Biochemist: How does a small protein grip a surface where tryptophans lie among acidic and basic side chains? It has to cover the rings without stranding charges away from water. That is the problem posed by this Mut7-C RNAse domain-containing protein from Aeropyrum.

The target sequence, possibly a single domain, is: MGRRGDKEIGEARFIVDSMLGSLAKWLRLMGYDTLYSRTYSDWQILRIAKSSGRIIVTRDRWLHSKARKMGLKSIYIESLSTEERLAELSAKAGLDLRLEPERSRCPICNGVLEPVDKEAVRDRVPEATYRVVDKFYVCTRCGKVYWEGAHWRNMRKTLEEAIKLSRLRRS

The starting 63-residue minibinder is: MPIELTREEAVALGFHMLATREMWRKLGLPDMDPESEALMDRLLDYIFALEDGETDADTFTIN

The predicted pose of the binder on its target:
């Protein structure tokens, strides 16, 4: 029995323009299934979106216009800064701007991240990190290890600013 | 005079135009002129129609 109701905001799936690689990583980190590759051509992006129903995210006016003529879902990103791009995307796609490691996807390969016992990654992380970090996550696809460090705290600050900007867009 | 392209010629031209446009975008060069963009759009529509089985046309015409 299918329980496939309407797509909810947290279940949106994306395919991102090759020029928006950093935004694709942010979407993955926020838990959204996001296809991205430097090697995807615009034709491949259109074809994948057509077959999968994914939302195209692009800064390319032509690609956006073409996608819409084909009846595909597409979001045109005009902003240049990371914070404004996140705010713009949140407003246009109705996304929650949250960074929770338990729900994140691998920013490199889009795989699901799962928590792992600290001892299991002892030999795979810097010793200084191992001594001070209690929670580690591993990508179930590519095996990379992740943890909450200074970089993660900086990303939270970026999201806080994006949330503020998102509220201003509504007013 | 109209120019007729074979199926293979139209597919090749469409992908070449798209690849060139993609490269120019990465280099910050100007957008394609409207007439070339329109031709590229038509070629891509033809390519998708062939892939989906929505056309059996063996030629593509440029006016």
């Amino acid at each position: 029995m299918g329980r496939r109701g309407d797509k909810e905001i947290g279940e949106a799936r994306f395919i991102v323009d090759s020029m928006l690689g950093s935004l694709a990583k942010w979407l993955r980190l926020m838990g959204y299934d996001t296809l991205y590759s430097r090697t995807y051509s615009d034709w491949q992006i259109l074809r994948i979106a057509k077959s999968s129903g994914r939302i195209i995210v692009t800064r390319d006016r032509w690609l956006h216009s073409k996608a819409r003529k084909m009846g595909l879902k597409s979001i045109y990103i005009e902003s240049l800064s990371t914070e404004e791009r996140l705010a713009e995307l949140s407003a246009k796609a109705g996304l929650d701007l949250r960074l929770e490691p338990e729900r994140s996807r691998c920013p490199i390969c889009n795989g699901v991240l799962e928590p792992v016992d600290k001892e299991a990654v002892r030999d795979r992380v810097p010793e200084a990190t191992y001594r001070v970090v209690d929670k580690f996550y591993v990508c179930t696809r590519c095996g990379k290890v992740y943890w909450e460090g200074a970089h993660w705290r900086n990303m939270r600050k970026t999201l806080e600013e994006a949330i503020k900007l998102s509220r201003l867009r509504r007013s | 005079m109209p120019i007729e392209l074979t199926r293979e010629e139209a597919v090749a031209l469409g992908f070449h135009m798209l690849a060139t446009r993609e490269m120019w975008r990465k280099l910050g060069l100007p957008d394609m002129d409207p007439e070339s963009e329109a031709l590229m759009d038509r070629l891509l529509d033809y390519i998708f129609a062939l892939e989906d089985g929505e056309t059996d046309a063996d030629t593509f015409t440029i006016n």

Structural biologist: The binder lays two helices across the site, and each variant is compared with the incumbent, the best design so far. All structures and binding effects here are computed, not measured, and may be mistaken.

Biochemist: Is the I47V variant predicted to lose affinity?

Structural biologist: No, predicted affinity is preserved. In the binder's second helix, valine rests against target Trp43 as isoleucine does, so the extra carbon seems dispensable. Binder Asp41 also gains a salt bridge to target Lys66, but a tie leaves the incumbent in place.

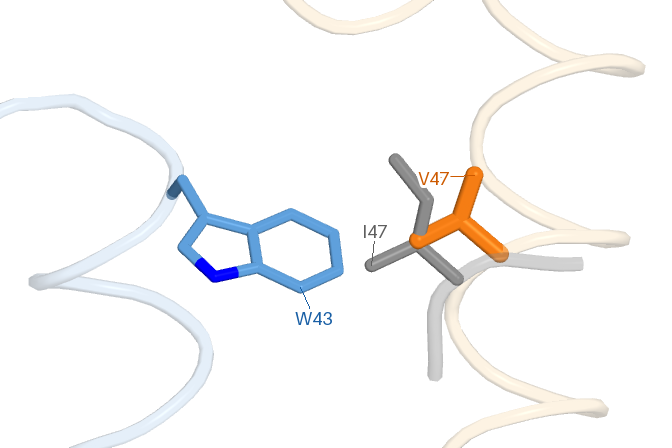
I47V beside target Trp43, with the old side chain gray, the new one orange and target residues blue. Each close-up shows one of several predicted models, with close polar atoms joined by dashes; the text goes by what most predictions agree on, which may be fewer bonds.

Biochemist: Is complex formation predicted to be favoured or disfavoured by L18H?

Structural biologist: Disfavoured. Leu18, in the binder's first helix, nestles against target Asp42, Trp43 and Trp62. With histidine, the binder cannot be placed reliably. A flat, polar ring probably fits poorly between the tryptophans.

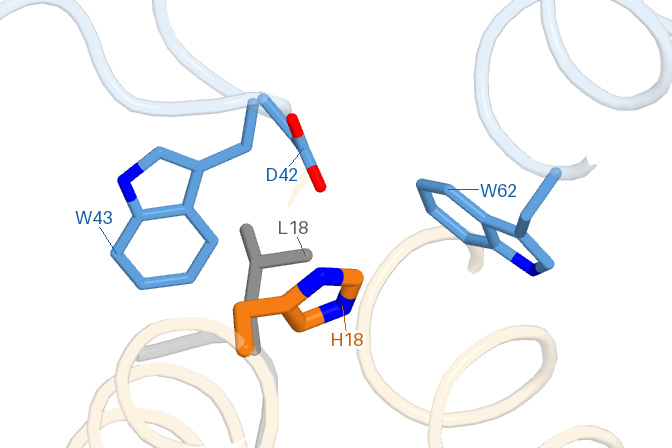
L18H with target Asp42, Trp43 and Trp62.

Biochemist: Does R21L do anything to predicted binding?

Structural biologist: Yes, it weakens it. Arg21, in the binder's first helix, forms salt bridges with target Asp42 and Asp60 and leans on Trp62. The leucine variant has no trustworthy placement, perhaps because leucine offers those carboxylates no hydrogen bond.

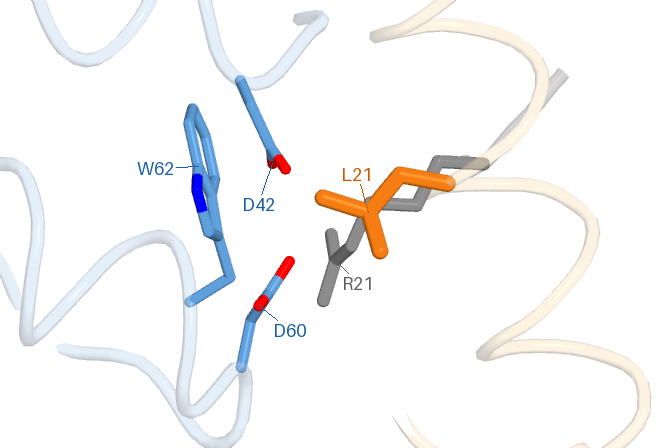
R21L with target Asp42, Asp60 and Trp62.

Biochemist: Does R25Q improve predicted binding?

Structural biologist: No, it's roughly neutral. One turn further along, glutamine keeps arginine's packing against target Met19 and Asp60 but gives up the salt bridge to Asp60. That charge pair apparently adds little.

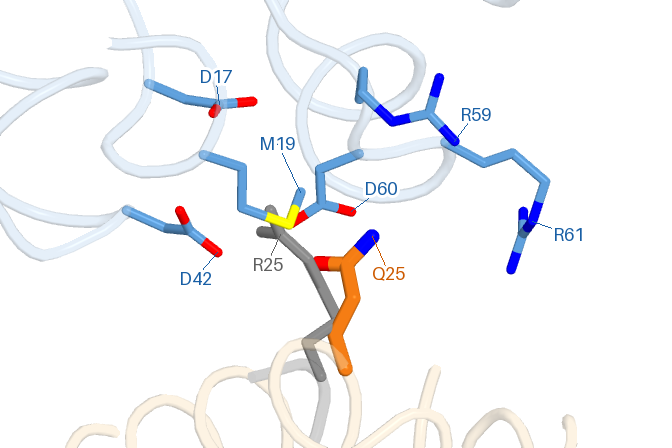
R25Q near target Met19, Asp42 and Asp60.

Biochemist: Predict the consequence of F48R+T61R for target engagement.

Structural biologist: Probably much weaker engagement. Phe48, in the binder's second helix, covers target Trp43, Leu46, Arg47 and Met70, while binder Thr61 sits on a strand with no lasting target contact. The variant's position is uncertain. I suspect the charge introduced into a greasy patch beside target Arg47, though neither mutation is isolated.

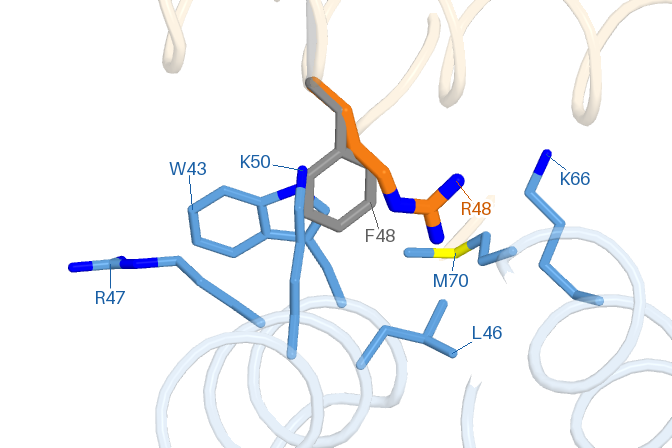
F48R, overlaid on the earlier design's pose, with target Trp43, Leu46, Arg47 and Met70.

Biochemist: Should we expect R25K+K26W to cost affinity?

Structural biologist: No, predicted affinity holds. Binder Lys25 retains arginine's contacts with target Met19 and Asp60 and adds a salt bridge to Asp42. Binder Trp26 settles against target Ser18, which the original lysine only grazes. Meanwhile binder Ile47 loses touch with target Trp43, so gains and losses may cancel. The starting design remains the incumbent.

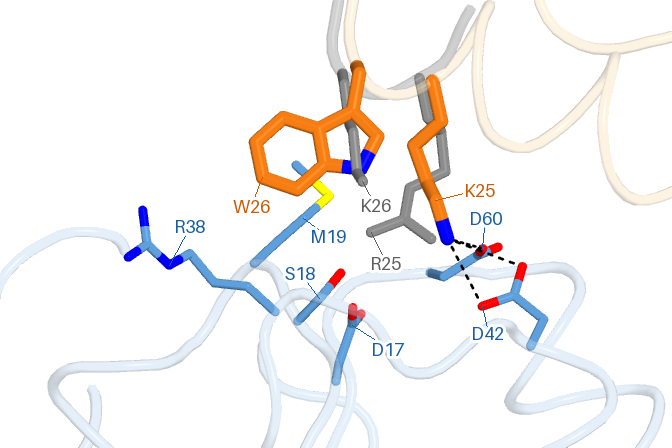
R25K+K26W near target Ser18, Met19, Asp42 and Asp60.

Biochemist: Do the predictions favour or disfavour the complex with R21E?

Structural biologist: They strongly disfavour it, and yield no dependable arrangement. Glutamate would put a negative charge where arginine pairs with target Asp42 and Asp60, so repulsion is the likely cause.

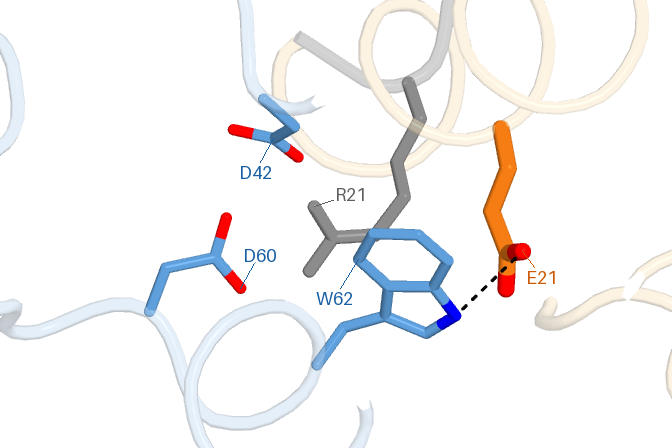
R21E with target Asp42, Asp60 and Trp62.

Biochemist: Does E22Y+R25L change predicted binding at all?

Structural biologist: Yes, it weakens it. Binder Glu22 lies against target Ser41 and Asp42 and hydrogen-bonds to the Asp42 backbone, despite their like charges. Tyrosine loses this, merely brushing target Ser18 and Arg38. Binder Leu25 loses target Met19 and scarcely reaches Asp60. Either loss could be responsible.

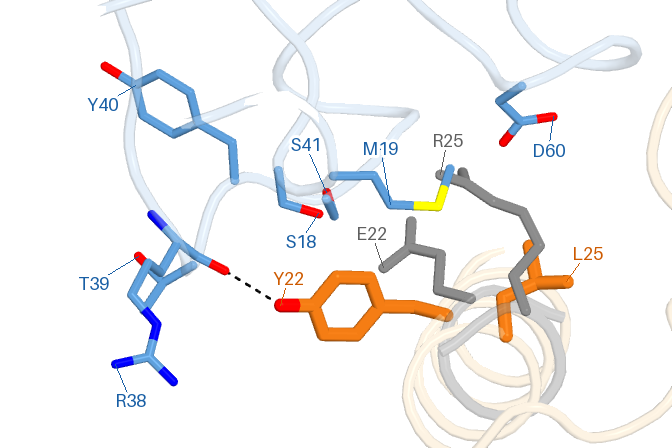
E22Y+R25L near target Ser18, Met19, Arg38, Ser41 and Asp60.

Biochemist: Is L18Y+D45E expected to improve binding?

Structural biologist: No, predicted binding is far worse, and the docking is unresolved. Tyrosine may crowd the space leucine fills between the target's tryptophans. In the binder's second helix, glutamate keeps the charge that pairs Asp45 with target Lys66, but lengthens its reach. The first change looks more disruptive, though I cannot separate them.

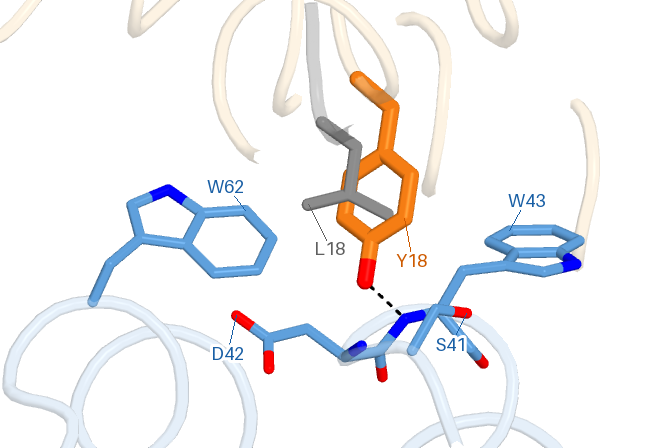
L18Y with target Asp42, Trp43 and Trp62.

Biochemist: What do you predict for engagement with L18E+F48W?

Structural biologist: Probably much weaker engagement. No convincing complex emerges. Glutamate would bury a charge beside target Asp42, and tryptophan needs more room than phenylalanine by target Trp43 and Met70. Both are plausible culprits.

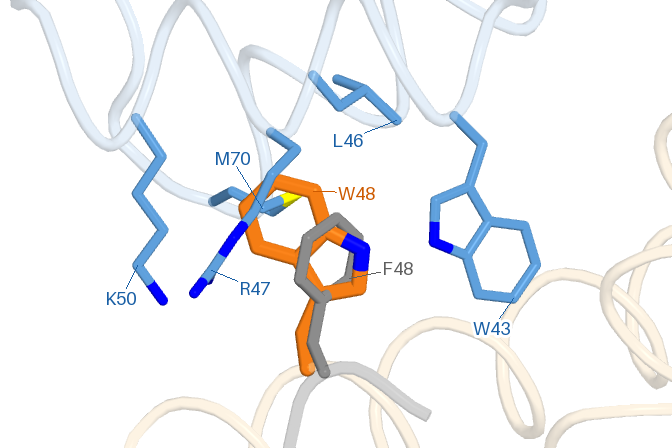
F48W with target Trp43, Leu46, Arg47 and Met70.

Biochemist: Does the D41S+F48M variant lose predicted affinity?

Structural biologist: No, it gains predicted affinity and becomes the incumbent. Binder Asp41 has a hydrogen bond to target Trp62 and a salt bridge to Lys69. Serine drops both, keeps the backbone hydrogen bond with target Lys66 and adds another to that lysine. Binder Met48 still covers target Trp43, Arg47 and Met70, trading Leu46 for Lys50, and binder Asp52 gains a salt bridge to target Arg47. Flexible methionine may follow this surface better than a rigid ring, but the credit belongs to the pair.

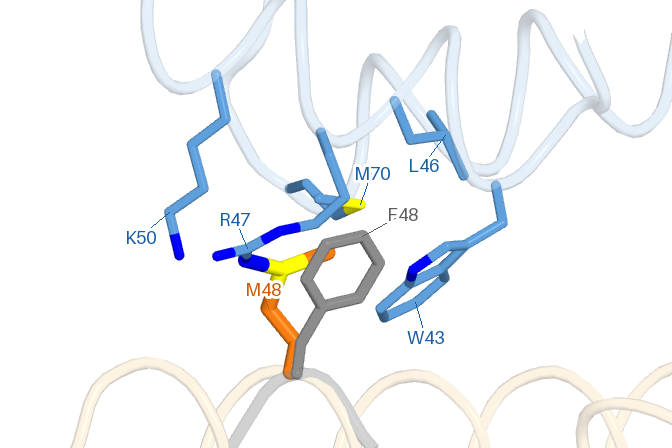
F48M with target Trp43, Leu46, Arg47, Lys50 and Met70.

Biochemist: Is complex formation expected to be helped or hindered by E51G?

Structural biologist: Hindered. Glu51, near the end of the binder's second helix, forms a salt bridge with target Arg47, whereas glycine makes no persistent contact. Glycine may also loosen the helix.

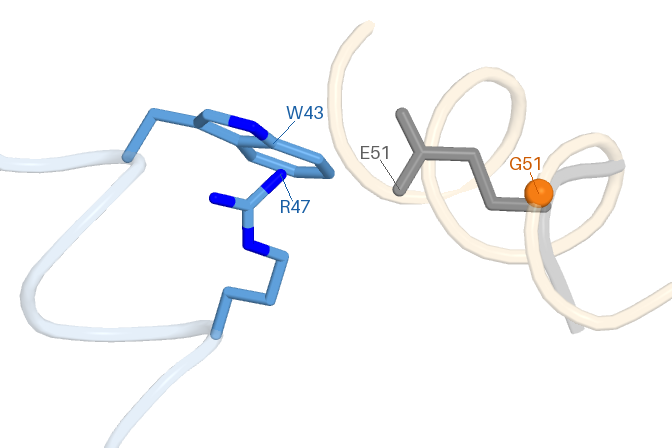
E51G with target Trp43 and Arg47.

Biochemist: Does S41F+E54G have any effect on predicted binding?

Structural biologist: Yes, it weakens it greatly, leaving the binder's placement in doubt. Phenylalanine cannot supply serine's side-chain hydrogen bond to target Lys66, and may be too bulky. Binder Glu54, in a loop, only skims target Lys50, so I suspect the phenylalanine more, without proof.

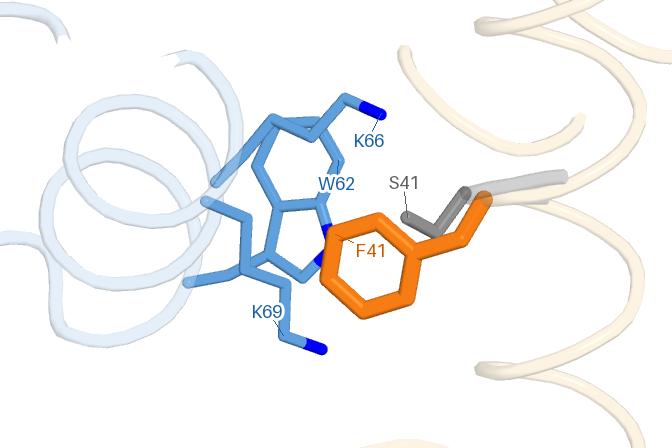
S41F with target Trp62, Lys66 and Lys69.

Biochemist: Does F15Q+E22I improve binding in the predictions?

Structural biologist: No, it makes it much worse, with no reliable geometry to inspect. Phe15, in the binder's first helix, sits against target Trp43, and glutamine replaces that aromatic surface with a polar one. Isoleucine cannot reproduce binder Glu22's hydrogen bond to the target Asp42 backbone. Both could matter.

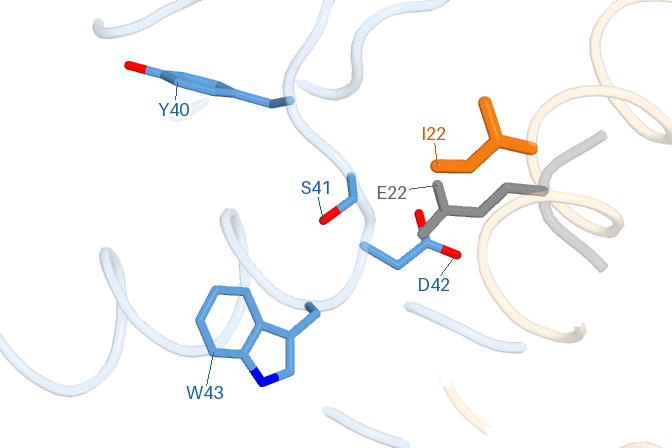
E22I with target Ser41, Asp42 and Trp43.

Biochemist: Predict how R21W+E22R affects engagement.

Structural biologist: Probably much weaker engagement. Binder Trp21 stays against target Trp62 but lacks arginine's salt bridges to Asp42 and Asp60. Binder Arg22 replaces glutamate's contacts with hydrogen bonds to target Ser18 and the Tyr40 backbone, plus a salt bridge to Asp42, which binder Arg25 now pairs with too. The lost links may outweigh the new ones, but the contacts hardly explain so large a drop.

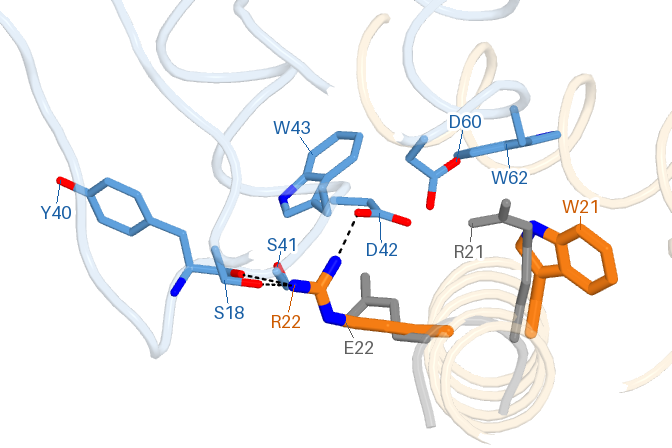
R21W+E22R near target Ser18, Tyr40, Asp42, Asp60 and Trp62.

Biochemist: Is the E37K variant expected to lose affinity?

Structural biologist: No, predicted affinity rises, making this the new incumbent. In the binder's second helix, lysine lies against target Trp62 just as glutamate does, while binder Arg21 loses its salt bridge to target Asp42. The contacts don't account for the gain. A positive charge near an aromatic ring can be favourable, but that is conjecture here.

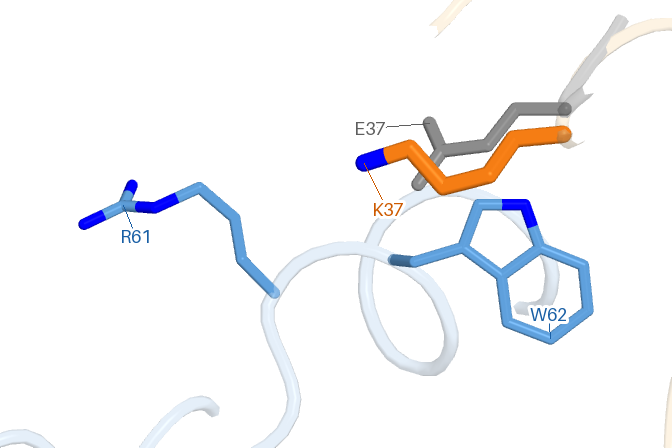
E37K with target Arg61 and Trp62.

Biochemist: Is the modelled complex favoured or disfavoured by R21Y+A38E?

Structural biologist: Favoured, and this variant takes over as incumbent. Binder Tyr21 replaces the salt bridge to target Asp60 with a hydrogen bond, and packs against both Asp60 and Trp62. Binder Glu38 just brushes target Lys69, where alanine has no regular contact, and binder Arg25 gains a salt bridge to target Asp42. Tyrosine is not isolated, but the result suggests that donating a hydrogen bond to Asp60 matters more than carrying a positive charge.

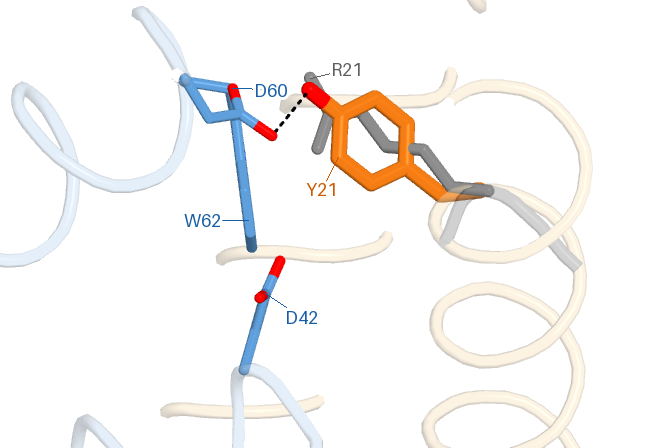
R21Y with target Asp42, Asp60 and Trp62.

Biochemist: Does F15A do anything to computed binding?

Structural biologist: Yes, it weakens it sharply. Alanine keeps none of phenylalanine's contact with target Trp43. Since this mutation stands alone, it argues that the binder's Phe15 ring is a major anchor.

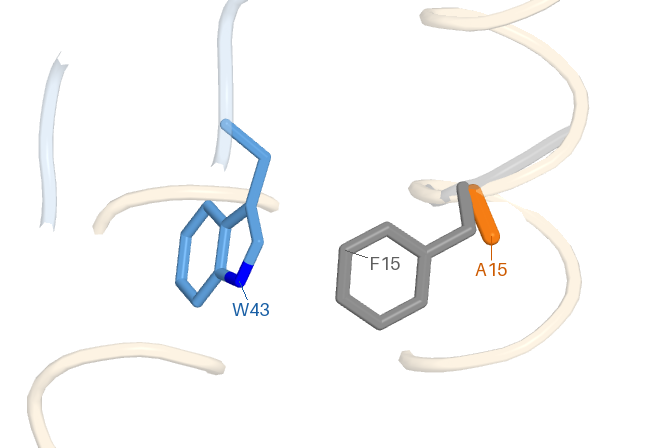
F15A with target Trp43.

Biochemist: Would M48L+E51Q be predicted to improve binding?

Structural biologist: No, predicted binding is worse. Binder Leu48 keeps target Trp43 but loses methionine's reach to Arg47, Lys50 and Met70. Binder Gln51 gives up the salt bridge to target Arg47 and only grazes it and Trp43. Both losses plausibly contribute.

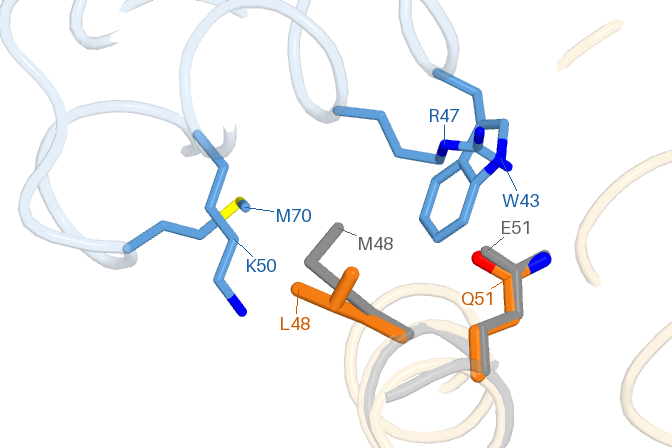
M48L+E51Q with target Trp43, Arg47, Lys50 and Met70.

Biochemist: Which design comes out best overall?

Structural biologist: The one carrying R21Y+E37K+A38E+D41S+F48M. It is predicted to bind far better than the start, and its interface is modelled with confidence.

Its sequence is: MPIELTREEAVALGFHMLATYEMWRKLGLPDMDPESKELMSRLLDYIMALEDGETDADTFTIN

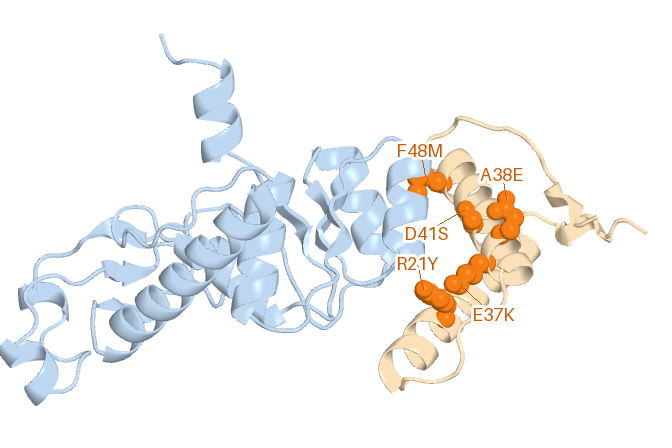
The final complex, with the target pale blue, the binder pale orange and side chains that differ from the start as orange spheres.

Biochemist: So what does this target want from a binder?

Structural biologist: The predictions favour well-fitted cover for target Trp43 and Trp62. Binder Phe15 supplies a ring against Trp43, and Leu18 a nonpolar side chain touching both. Binder Lys37, Met40, Leu44 and Ile47 extend that cover, while the long, flexible Met48 reaches from target Trp43 to Met70.

Around this core they favour polar partners: a hydrogen-bond donor such as tyrosine at binder position 21 for target Asp60, Glu22 for the target Asp42 backbone, a small serine at binder position 41 for target Lys66, and an acid at binder position 51 for target Arg47. Binder Asp45 and Asp52 add salt bridges, though neither is varied alone. Binder position 25 tolerates glutamine or lysine, and 47 tolerates valine.

The predictions argue against shrinking binder Phe15, putting rings or charge at 18, leucine or an acid at 21, and glycine at 51. On the less certain evidence of paired mutations, they also discourage tryptophan at binder position 21, replacing Glu22, bulk at 41, and arginine, tryptophan or leucine at 48.